User: How does this starting antibody Fv sit on its target, peptide methionine sulfoxide reductase from Jannaschia?

Target: MTDAETVSAALHDLPLGTFRTEVAGVDWIVTRTLFSRGASEKLVARALDGSDYISFNLYRLDRGPLLKPCEMPRAKVVAFMADLVQRR

Starting design: VH: QVQLVQSGAEVKKPGASVKVSCKASGYTSTSRAINWMRQAPGQGLEWMGWINTKDGFTKYADKFQGRVTFTLDTSISTAYMELSRLRSDDTAVYYCARFPSSKHPRTYWGQGTLVTVSS VL: DVVMTQSPLSLPVTLGQPASISCRSSQSLVDELGIILLHWYLQKPGQSPQLLIYKLSNGYSGVPDRFSGSGSGTDFTLKISRVEAEDVGVYYCMQLFHLPLTFGQGTKLEIK

Co-folded model of the target and the binder:
């Protein structure tokens, strides 16, 4: 699976709207928003200690998902999503 | 027991650079970032940015973008702040800190590093 | 940038009397789950800032309960129920909800 496919699948396991969770021992607030009947979505997450954040768009295109981080490296988004699904 | 220990005071001329170290000792961190602040003599605190200690992701306040660089040496648990093209209004005490979170409320500030920029 | 405005900037207080410090933000600091990312610090003369109150109203470990924080979306207050000599210094509010992180300009508390 591509990174984009992995993130797309992980997003389906999350609630819509805003929720609090723990990621890698740190508390986060996460907002998942759908657009265009699920053809695209945005995730924004902030560490509650004010030290980190994640922001990306995901577009579900005919040729497959397209992952667009807003201002952090792609690998950082992928690692965050992997940790979020593990939630320990 | 847990401390952030900063390097000693520096005197610099305009146009030079300074590199301040911030060494962490005796802890398993509850915060995943080192934040950098400064305080000019007789003035308030100003946030300069952070570096994430897990992955090295940096965020700089716009005012310092292009002049400041945060780095890590994880082998010695040390963060660095380098400020270039110094000018007299960069004279300040520079602090590193770890901020609290709701589940891990422990917080630590370094003792501060005075940087004096004078011609 | 979110501007944090403290009032008063200078606060002379008689020993044993209450004190109150106001902090106002130019934008809301409340998230959708009701969490308010506002801290209060005390910087004693010649020292690094020390945390008093985190996330609006939570007293940090070892901080006396005569310090309390309260507020709403943009208006925040630190109260000291009975000022002691050790309370002298400069008090700062800090918001962590918006980037860049910003501090108030400080309130200097002195014993008159």
């Amino acid at each position: 699976m591509t990174d984009a496919e992995t993130v797309s699948a992980a997003l389906h396991d999350l609630p819509l709207g805003t929720f609090r969770t723990e990621v890698a021992g740190v508390d986060w607030i996460v907002t998942r928003t759908l657009f265009s009947r699920g053809a695209s979505e945005k995730l924004v997450a902030r560490a509650l200690d004010g030290s980190d954040y994640i922001s990306f768009n995901l577009y579900r295109l005919d040729r497959g998902p397209l992952l667009k981080p807003c201002e952090m490296p792609r690998a950082k988004v992928v690692a965050f999503m992997a940790d979020l699904v593990q939630r320990r | 027991q847990v401390q952030l220990v900063q390097s000693g005071a520096e005197v610099k001329k305009p146009g030079a650079s300074v590199k301040v170290s911030c060494k962490a000792s005796g802890y398993t961190s509850t915060s995943r970032a080192i934040n950098w602040m400064r305080q000019a003599p007789g003035q308030g605190l100003e946030w300069m940015g952070w570096i994430n200690t897990k992955d090295g992701f940096t965020k700089y306040a716009d005012k310092f973008q292009g002049r400041v660089t945060f780095t890590l040496d994880t082998s010695i648990s040390t963060a660095y702040m380098e400020l270039s093209r110094l000018r007299s209004d960069d004279t300040a005490v520079y602090y590193c800190a770890r901020f609290p979170s709701s589940k891990h409320p422990r917080t630590y500030w370094g003792q501060g590093t005075l940087v004096t920029v004078s011609s | 940038d979110v501007v944090m405005t403290q009032s008063p900037l200078s606060l002379p207080v008689t020993l044993g009397q209450p004190a109150s410090i106001s902090c106002r933000s130019s934008q809301s600091l409340v998230d959708e789950l009701g969490i308010i990312l506002l801290h209060w610090y005390l910087q004693k003369p010649g020292q690094s800032p020390q945390l008093l109150i985190y996330k609006l109203s939570n007293g940090y470990s070892g901080v006396p309960d005569r310090f309390s924080g309260s507020g709403s979306g943009t208006d925040f207050t630190l109260k000291i129920s009975r000022v002691e000599a050790e309370d002298v210094g400069v008090y700062y509010c800090m918001q962590l909800f918006h980037l860049p992180l910003t501090f108030g300009q400080g309130t200097k508390l002195e014993i008159k």

Advisor: All structures and binding effects here are computed, not measured. Numbering runs sequentially along each chain.

Heavy-chain W50 lies across target G50, S51, D52 and Y53, while heavy-chain F57 rests against target Y53, M72 and K76. Around them in CDR-H2, heavy-chain K54, D55 and K59 form salt bridges with target D83, K76 and E71, respectively. CDR-H3 reaches target D27 and D49. On the light-chain side, CDR-L1 covers target strand residues T18, F19, R20 and I29, and CDR-L3 meets target R46 and D49.

User: Each step builds on the incumbent, the best design so far. How does heavy-chain F57→R alter the interaction?

Advisor: The predicted interaction is greatly diminished. The phenyl ring packs against target Y53, M72 and K76, and with arginine no reliable pose emerges. A flexible, positive side chain probably suits neither the nonpolar patch nor the lysine bordering it.

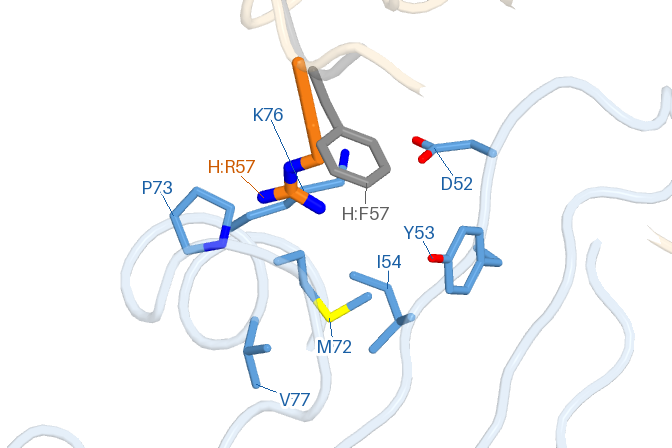
Heavy-chain F57→R overlaid on the earlier pose near target Y53, M72 and K76, with the old side chain gray, the new one orange and target residues blue. Dashes in these pictures mark polar contacts in a single prediction; the text goes by what most predictions agree on, which may be fewer bonds.

User: Does light-chain L101→H bring stronger binding than the incumbent's?

Advisor: Yes, stronger binding is predicted, and this becomes the incumbent. In CDR-L3, leucine only grazes target G50, whereas histidine packs against it and hydrogen-bonds to its backbone. Glycine leaves its backbone accessible, which plausibly rewards a polar ring. Nearby, heavy-chain N35 gains a hydrogen bond to target S51 as heavy-chain W50 loses one, and light-chain L96 settles against target G50.

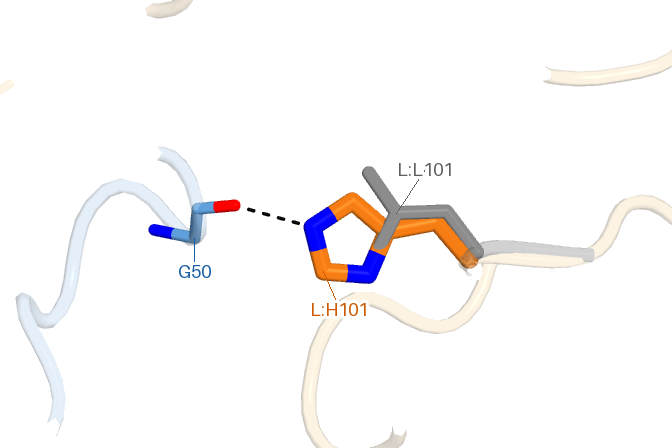
Light-chain L101→H beside target G50.

User: Say whether heavy-chain W50→Y raises binding.

Advisor: It doesn't; it lowers predicted binding. Tryptophan spans target G50 through Y53, but tyrosine keeps only S51, and the bond from heavy-chain N35 to that serine goes. A single ring seems too small to cover this loop.

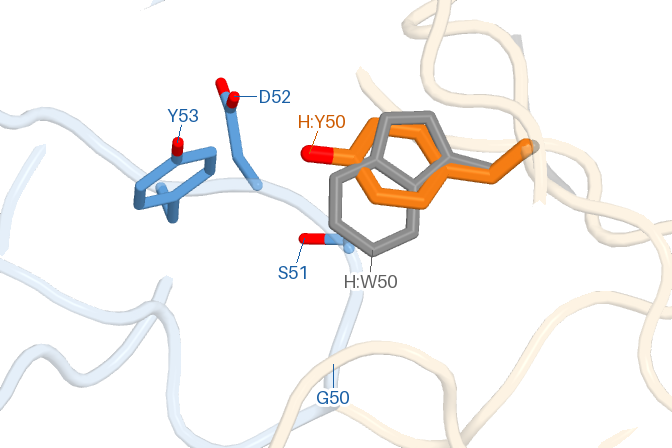
Heavy-chain W50→Y with target G50, S51, D52 and Y53.

User: Would you keep the heavy-chain F57→S variant or drop it?

Advisor: Drop it; modelled binding suffers badly. The incumbent's phenylalanine touches target Y53, M72, P73 and K76, while the serine variant cannot be placed with confidence. Serine adds no charge, so losing the ring's broad nonpolar surface looks damaging in itself.

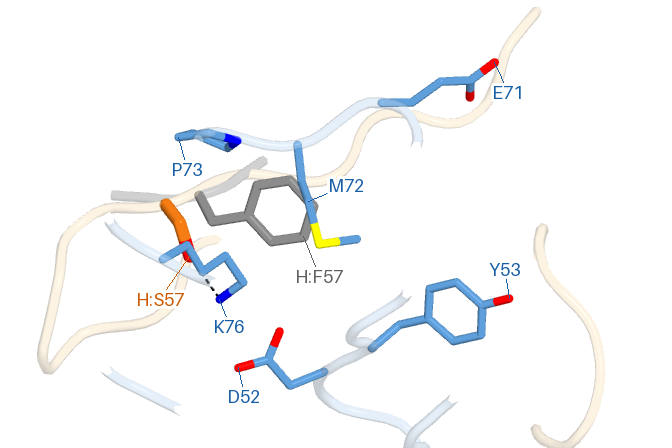
Heavy-chain F57→S on the earlier pose, near target Y53, M72, P73 and K76.

User: What does light-chain I35→Y + L37→W + L96→S do to the interaction?

Advisor: It is diminished in the prediction. Light-chain position 35 trades packing on target R20 and L48 for a hydrogen bond to that arginine. Light-chain W37 meets target L48 as leucine did, but light-chain S96 lets go of target G50, as does heavy-chain W50. Lost packing may outweigh the new bond, though no single replacement can be blamed.

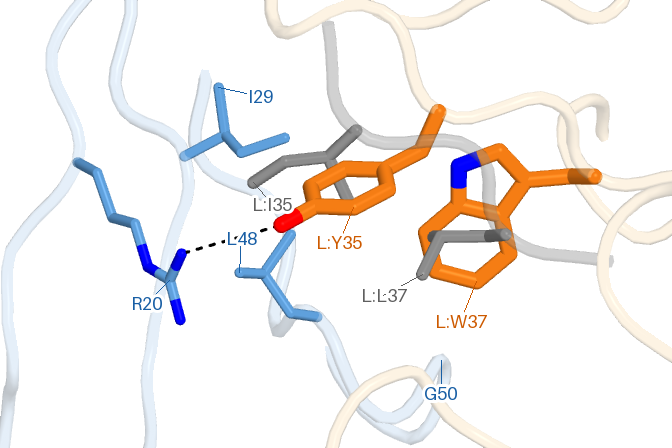
Light-chain I35→Y + L37→W among target R20, I29, L48 and G50.

User: Does heavy-chain K54→R + heavy-chain P100→I + light-chain L96→I strengthen binding?

Advisor: Yes, computed binding is stronger, and all three carry forward. Heavy-chain K54 has no steady partner by this stage, whereas arginine forms a salt bridge with target D83, perhaps helped by its longer reach. Light-chain I96 keeps the packing on target G50 and adds D49. Heavy-chain position 100 only brushes target D49 with either residue. The bridge and the packing are both plausible contributors, but their shares cannot be separated.

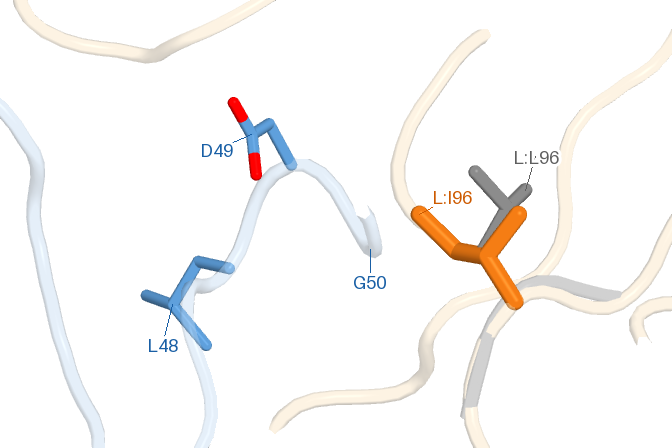
Light-chain L96→I beside target L48, D49 and G50.

User: Does heavy-chain F57→Q raise binding?

Advisor: It doesn't; expected binding falls sharply. Phenylalanine's seat on target Y53, M72, P73 and K76 gives way to an uncertain pose. Glutamine is longer than serine, yet apparently no substitute for a flat hydrophobic face.

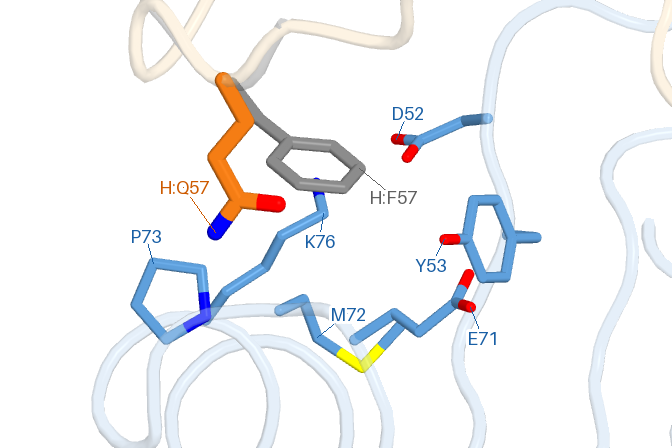
Heavy-chain F57→Q superimposed on the earlier pose by target Y53, M72, P73 and K76.

User: Keep or drop light-chain I96→M?

Advisor: Drop it; predicted binding suffers greatly. Isoleucine presses on target D49 and G50, which methionine merely skims, and heavy-chain N35 loses its bond to target S51. Both side chains are hydrophobic, so a compact, branched shape probably matters here.

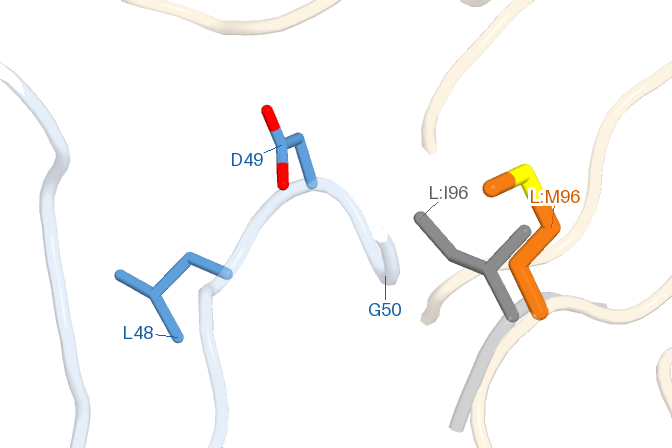
Light-chain I96→M next to target L48, D49 and G50.

User: State how light-chain L33→Y alters the interaction.

Advisor: The modelled interaction is diminished. Leucine nestles against target T18, F19, R20 and I29. Tyrosine keeps the last three and hydrogen-bonds to the backbone of target T18 and R20, while the bond between heavy-chain N35 and target S51 disappears. These contacts don't clearly explain the decline, but they show that extra hydrogen bonds need not help.

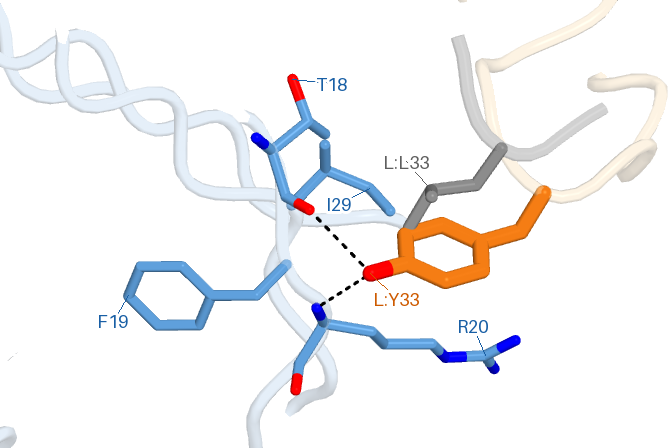
Light-chain L33→Y with target T18, F19, R20 and I29.

User: Does light-chain I96→D bind more strongly than the incumbent?

Advisor: No, binding is predicted to weaken severely. Aspartate gives up the packing on target D49 and G50 and finds no lasting contact. Placing an acid near target D49 probably adds repulsion. A new salt bridge between light-chain E32 and target R46 does not compensate.

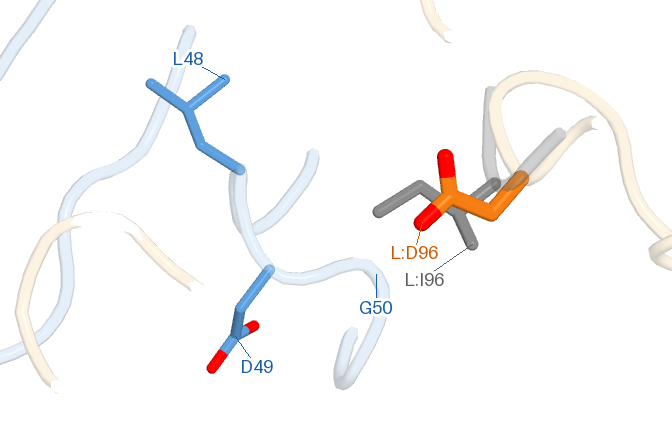
Light-chain I96→D near target L48, D49 and G50.

User: Say whether heavy-chain R54→Y + F57→Q + P105→L raises binding.

Advisor: It doesn't; computed binding is far lower, with no dependable pose. The replacements remove the arginine that pairs with target D83 and the ring that covers target Y53 and M72, while heavy-chain P105 has no steady contact to lose. Heavy-chain F57→Q is very harmful alone and could suffice, so little can be inferred about the other two.

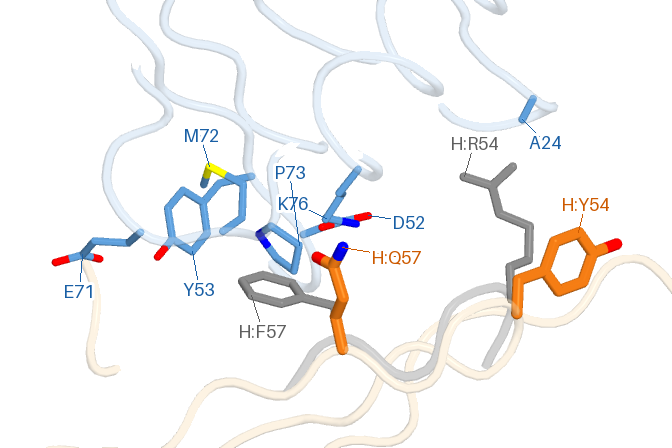
Heavy-chain R54→Y + F57→Q laid onto the earlier pose near target D52, Y53, M72 and K76.

User: Would you keep light-chain I35→P?

Advisor: Drop it; expected binding suffers. Isoleucine lies against target R20 and I29, whereas proline touches target L48 instead. Heavy-chain R32 and N35 also lose their contacts with target V26 and S51. Proline's constrained backbone may reshape CDR-L1 and shift the fit.

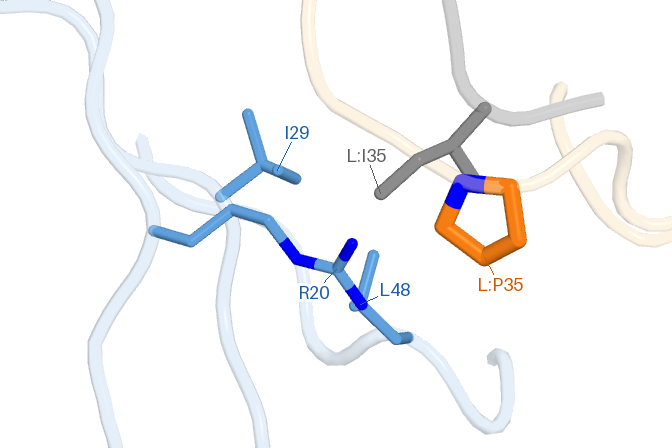
Light-chain I35→P among target R20, I29 and L48.

User: How does heavy-chain W50→N + heavy-chain S101→R + light-chain H101→Q change the interaction?

Advisor: It is predicted to be greatly diminished. In the incumbent, all three positions hold the target's D49 to Y53 stretch: serine at D49, histidine at G50 and tryptophan from G50 onward. The variant has no trustworthy pose, plausibly because that shared grip is disrupted, although the individual effects are unresolved.

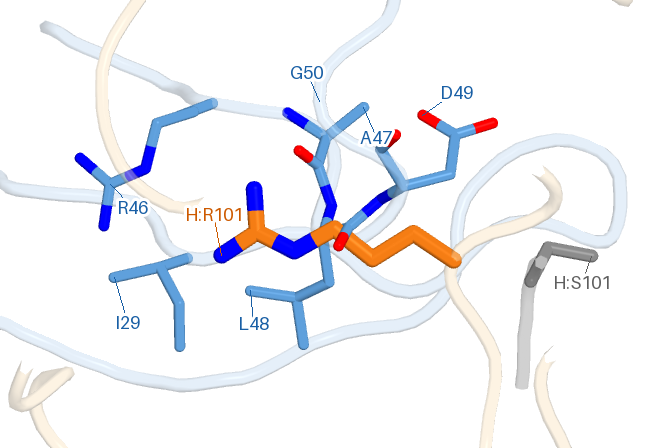
Heavy-chain S101→R overlaid on the earlier pose near target R46, L48, D49 and G50.

User: Does heavy-chain W50→R bring about stronger binding?

Advisor: No, modelled binding weakens drastically. Tryptophan's cover over target G50 through Y53 is removed, and the complex cannot be placed reliably. Although target D52 offers an opposite charge, the site seems to need the broad ring more.

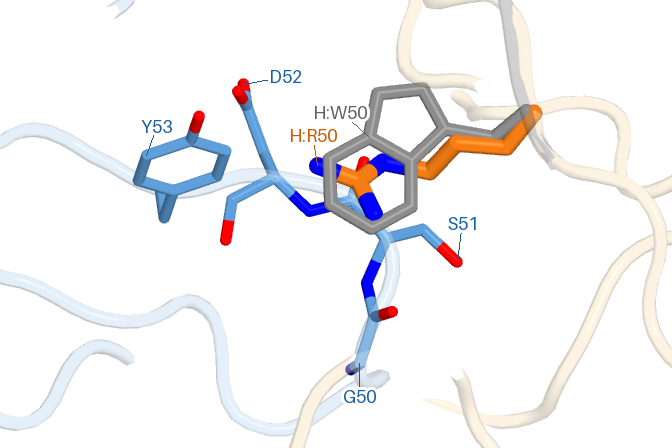
Heavy-chain W50→R on the earlier pose, beside target G50, S51, D52 and Y53.

User: Does heavy-chain W50→R + light-chain E32→T + light-chain L37→Y raise binding?

Advisor: It doesn't; it lowers predicted binding steeply. In the incumbent, light-chain E32 packs on and hydrogen-bonds to target T18, and light-chain L37 just reaches target L48. The variant's contacts are too uncertain to read. Losing the tryptophan over the target loop could explain the result, and the light-chain replacements don't rescue it.

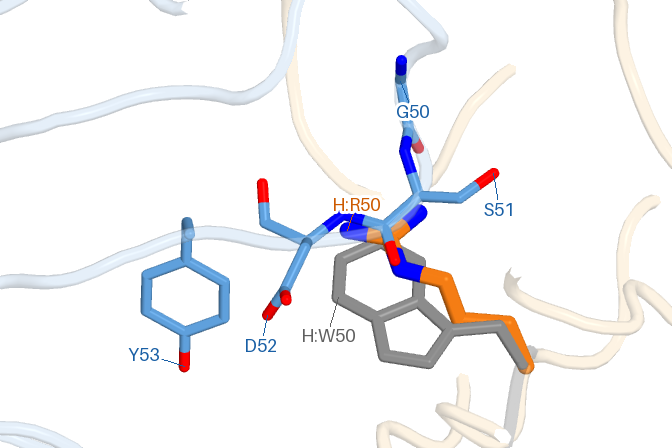
Heavy-chain W50→R from this combination, superimposed on the earlier pose by target G50 through Y53.

User: Would you keep heavy-chain S29→F or drop it?

Advisor: Keep it; computed binding improves, making this the incumbent. Neither residue at this CDR-H1 position holds a steady target contact. Nearby, heavy-chain R32 leaves target V26 and forms a salt bridge with target D49, while heavy-chain A33 comes off target S51. The benefit is presumably indirect, perhaps through a change in how the CDR sits.

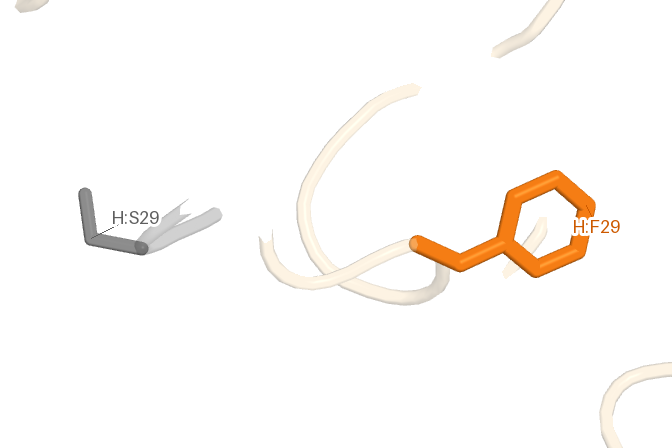
Heavy-chain S29→F, with the old binder laid onto the new pose and no target residue close enough to draw.

User: State how heavy-chain R54→S + light-chain L33→F + light-chain I96→N affects the interaction.

Advisor: The predicted interaction is much diminished. Heavy-chain S54 loses the salt bridge to target D83. Light-chain F33 retains target F19, R20 and I29 but not T18, and light-chain N96 exchanges packing on target G50 for a hydrogen bond to the backbone of target D49. That echoes earlier losses at light-chain position 96, though any of the three may contribute.

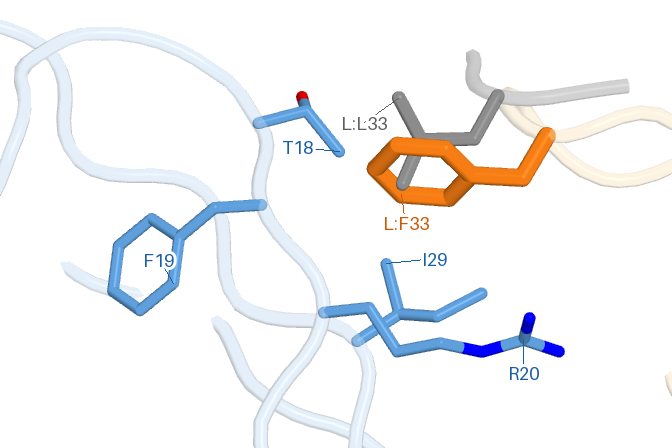
Light-chain L33→F beside target T18, F19, R20 and I29.

User: Does heavy-chain D55→W + heavy-chain F57→Q + light-chain F97→D give stronger binding than the incumbent?

Advisor: No, far weaker binding is expected. Heavy-chain W55 packs on target A75, K76 and A79 at the cost of the salt bridge to K76. Heavy-chain Q57 replaces ring packing with hydrogen bonds to target Y53, K76 and the E71 backbone. Light-chain D97 scarcely reaches target R46, where phenylalanine rests. Heavy-chain R32 and K59 also lose their salt bridges. The new contacts apparently cannot repay these combined losses.

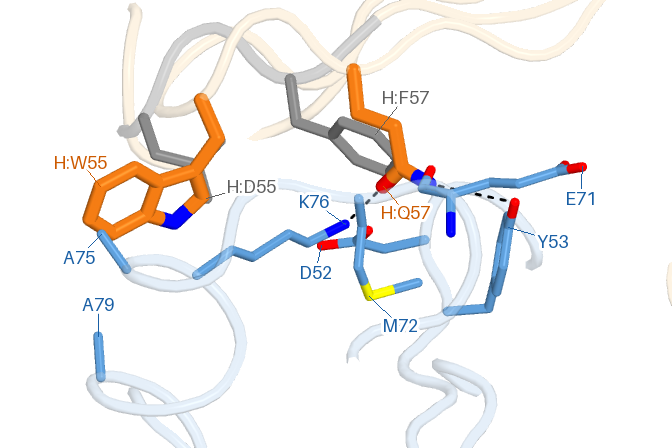
Heavy-chain D55→W + F57→Q among target Y53, E71, A75, K76 and A79.

User: Which design is best overall?

Advisor: The one carrying heavy-chain S29→F + K54→R + P100→I and light-chain L96→I + L101→H. It has a confidently modelled interface and is predicted to bind far better than the start.

Final design: VH: QVQLVQSGAEVKKPGASVKVSCKASGYTFTSRAINWMRQAPGQGLEWMGWINTRDGFTKYADKFQGRVTFTLDTSISTAYMELSRLRSDDTAVYYCARFISSKHPRTYWGQGTLVTVSS VL: DVVMTQSPLSLPVTLGQPASISCRSSQSLVDELGIILLHWYLQKPGQSPQLLIYKLSNGYSGVPDRFSGSGSGTDFTLKISRVEAEDVGVYYCMQIFHLPHTFGQGTKLEIK

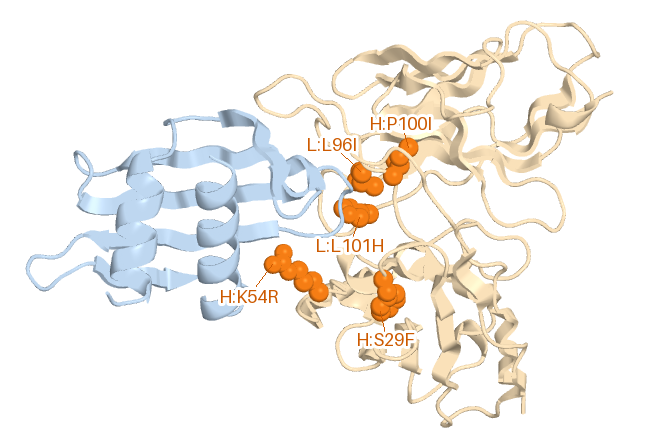
The whole final complex, with the target pale blue, the binder pale orange and side chains that differ from the start as orange spheres.

User: What does this target want from a binder?

Advisor: The predictions favor two aromatic anchors: tryptophan at heavy-chain 50 across target G50 through Y53, and phenylalanine at heavy-chain 57 against target Y53, M72, P73 and K76. Beside target G50, they favor histidine at light-chain 101 to bond with the backbone, and a branched hydrophobic residue such as isoleucine at light-chain 96. Aliphatic light-chain L33 and I35 fare better than the alternatives tried near the target's strands.

Around that core, the favored design pairs heavy-chain R32, R54 and K59 with target D49, D83 and E71, and heavy-chain D55 with target K76, though no step isolates those bridges. Phenylalanine at heavy-chain 29 appears to help from outside the interface.

The predictions argue against smaller, polar or charged replacements for either anchor, methionine or aspartate at light-chain 96, proline at light-chain 35, and giving up close packing for extra hydrogen bonds.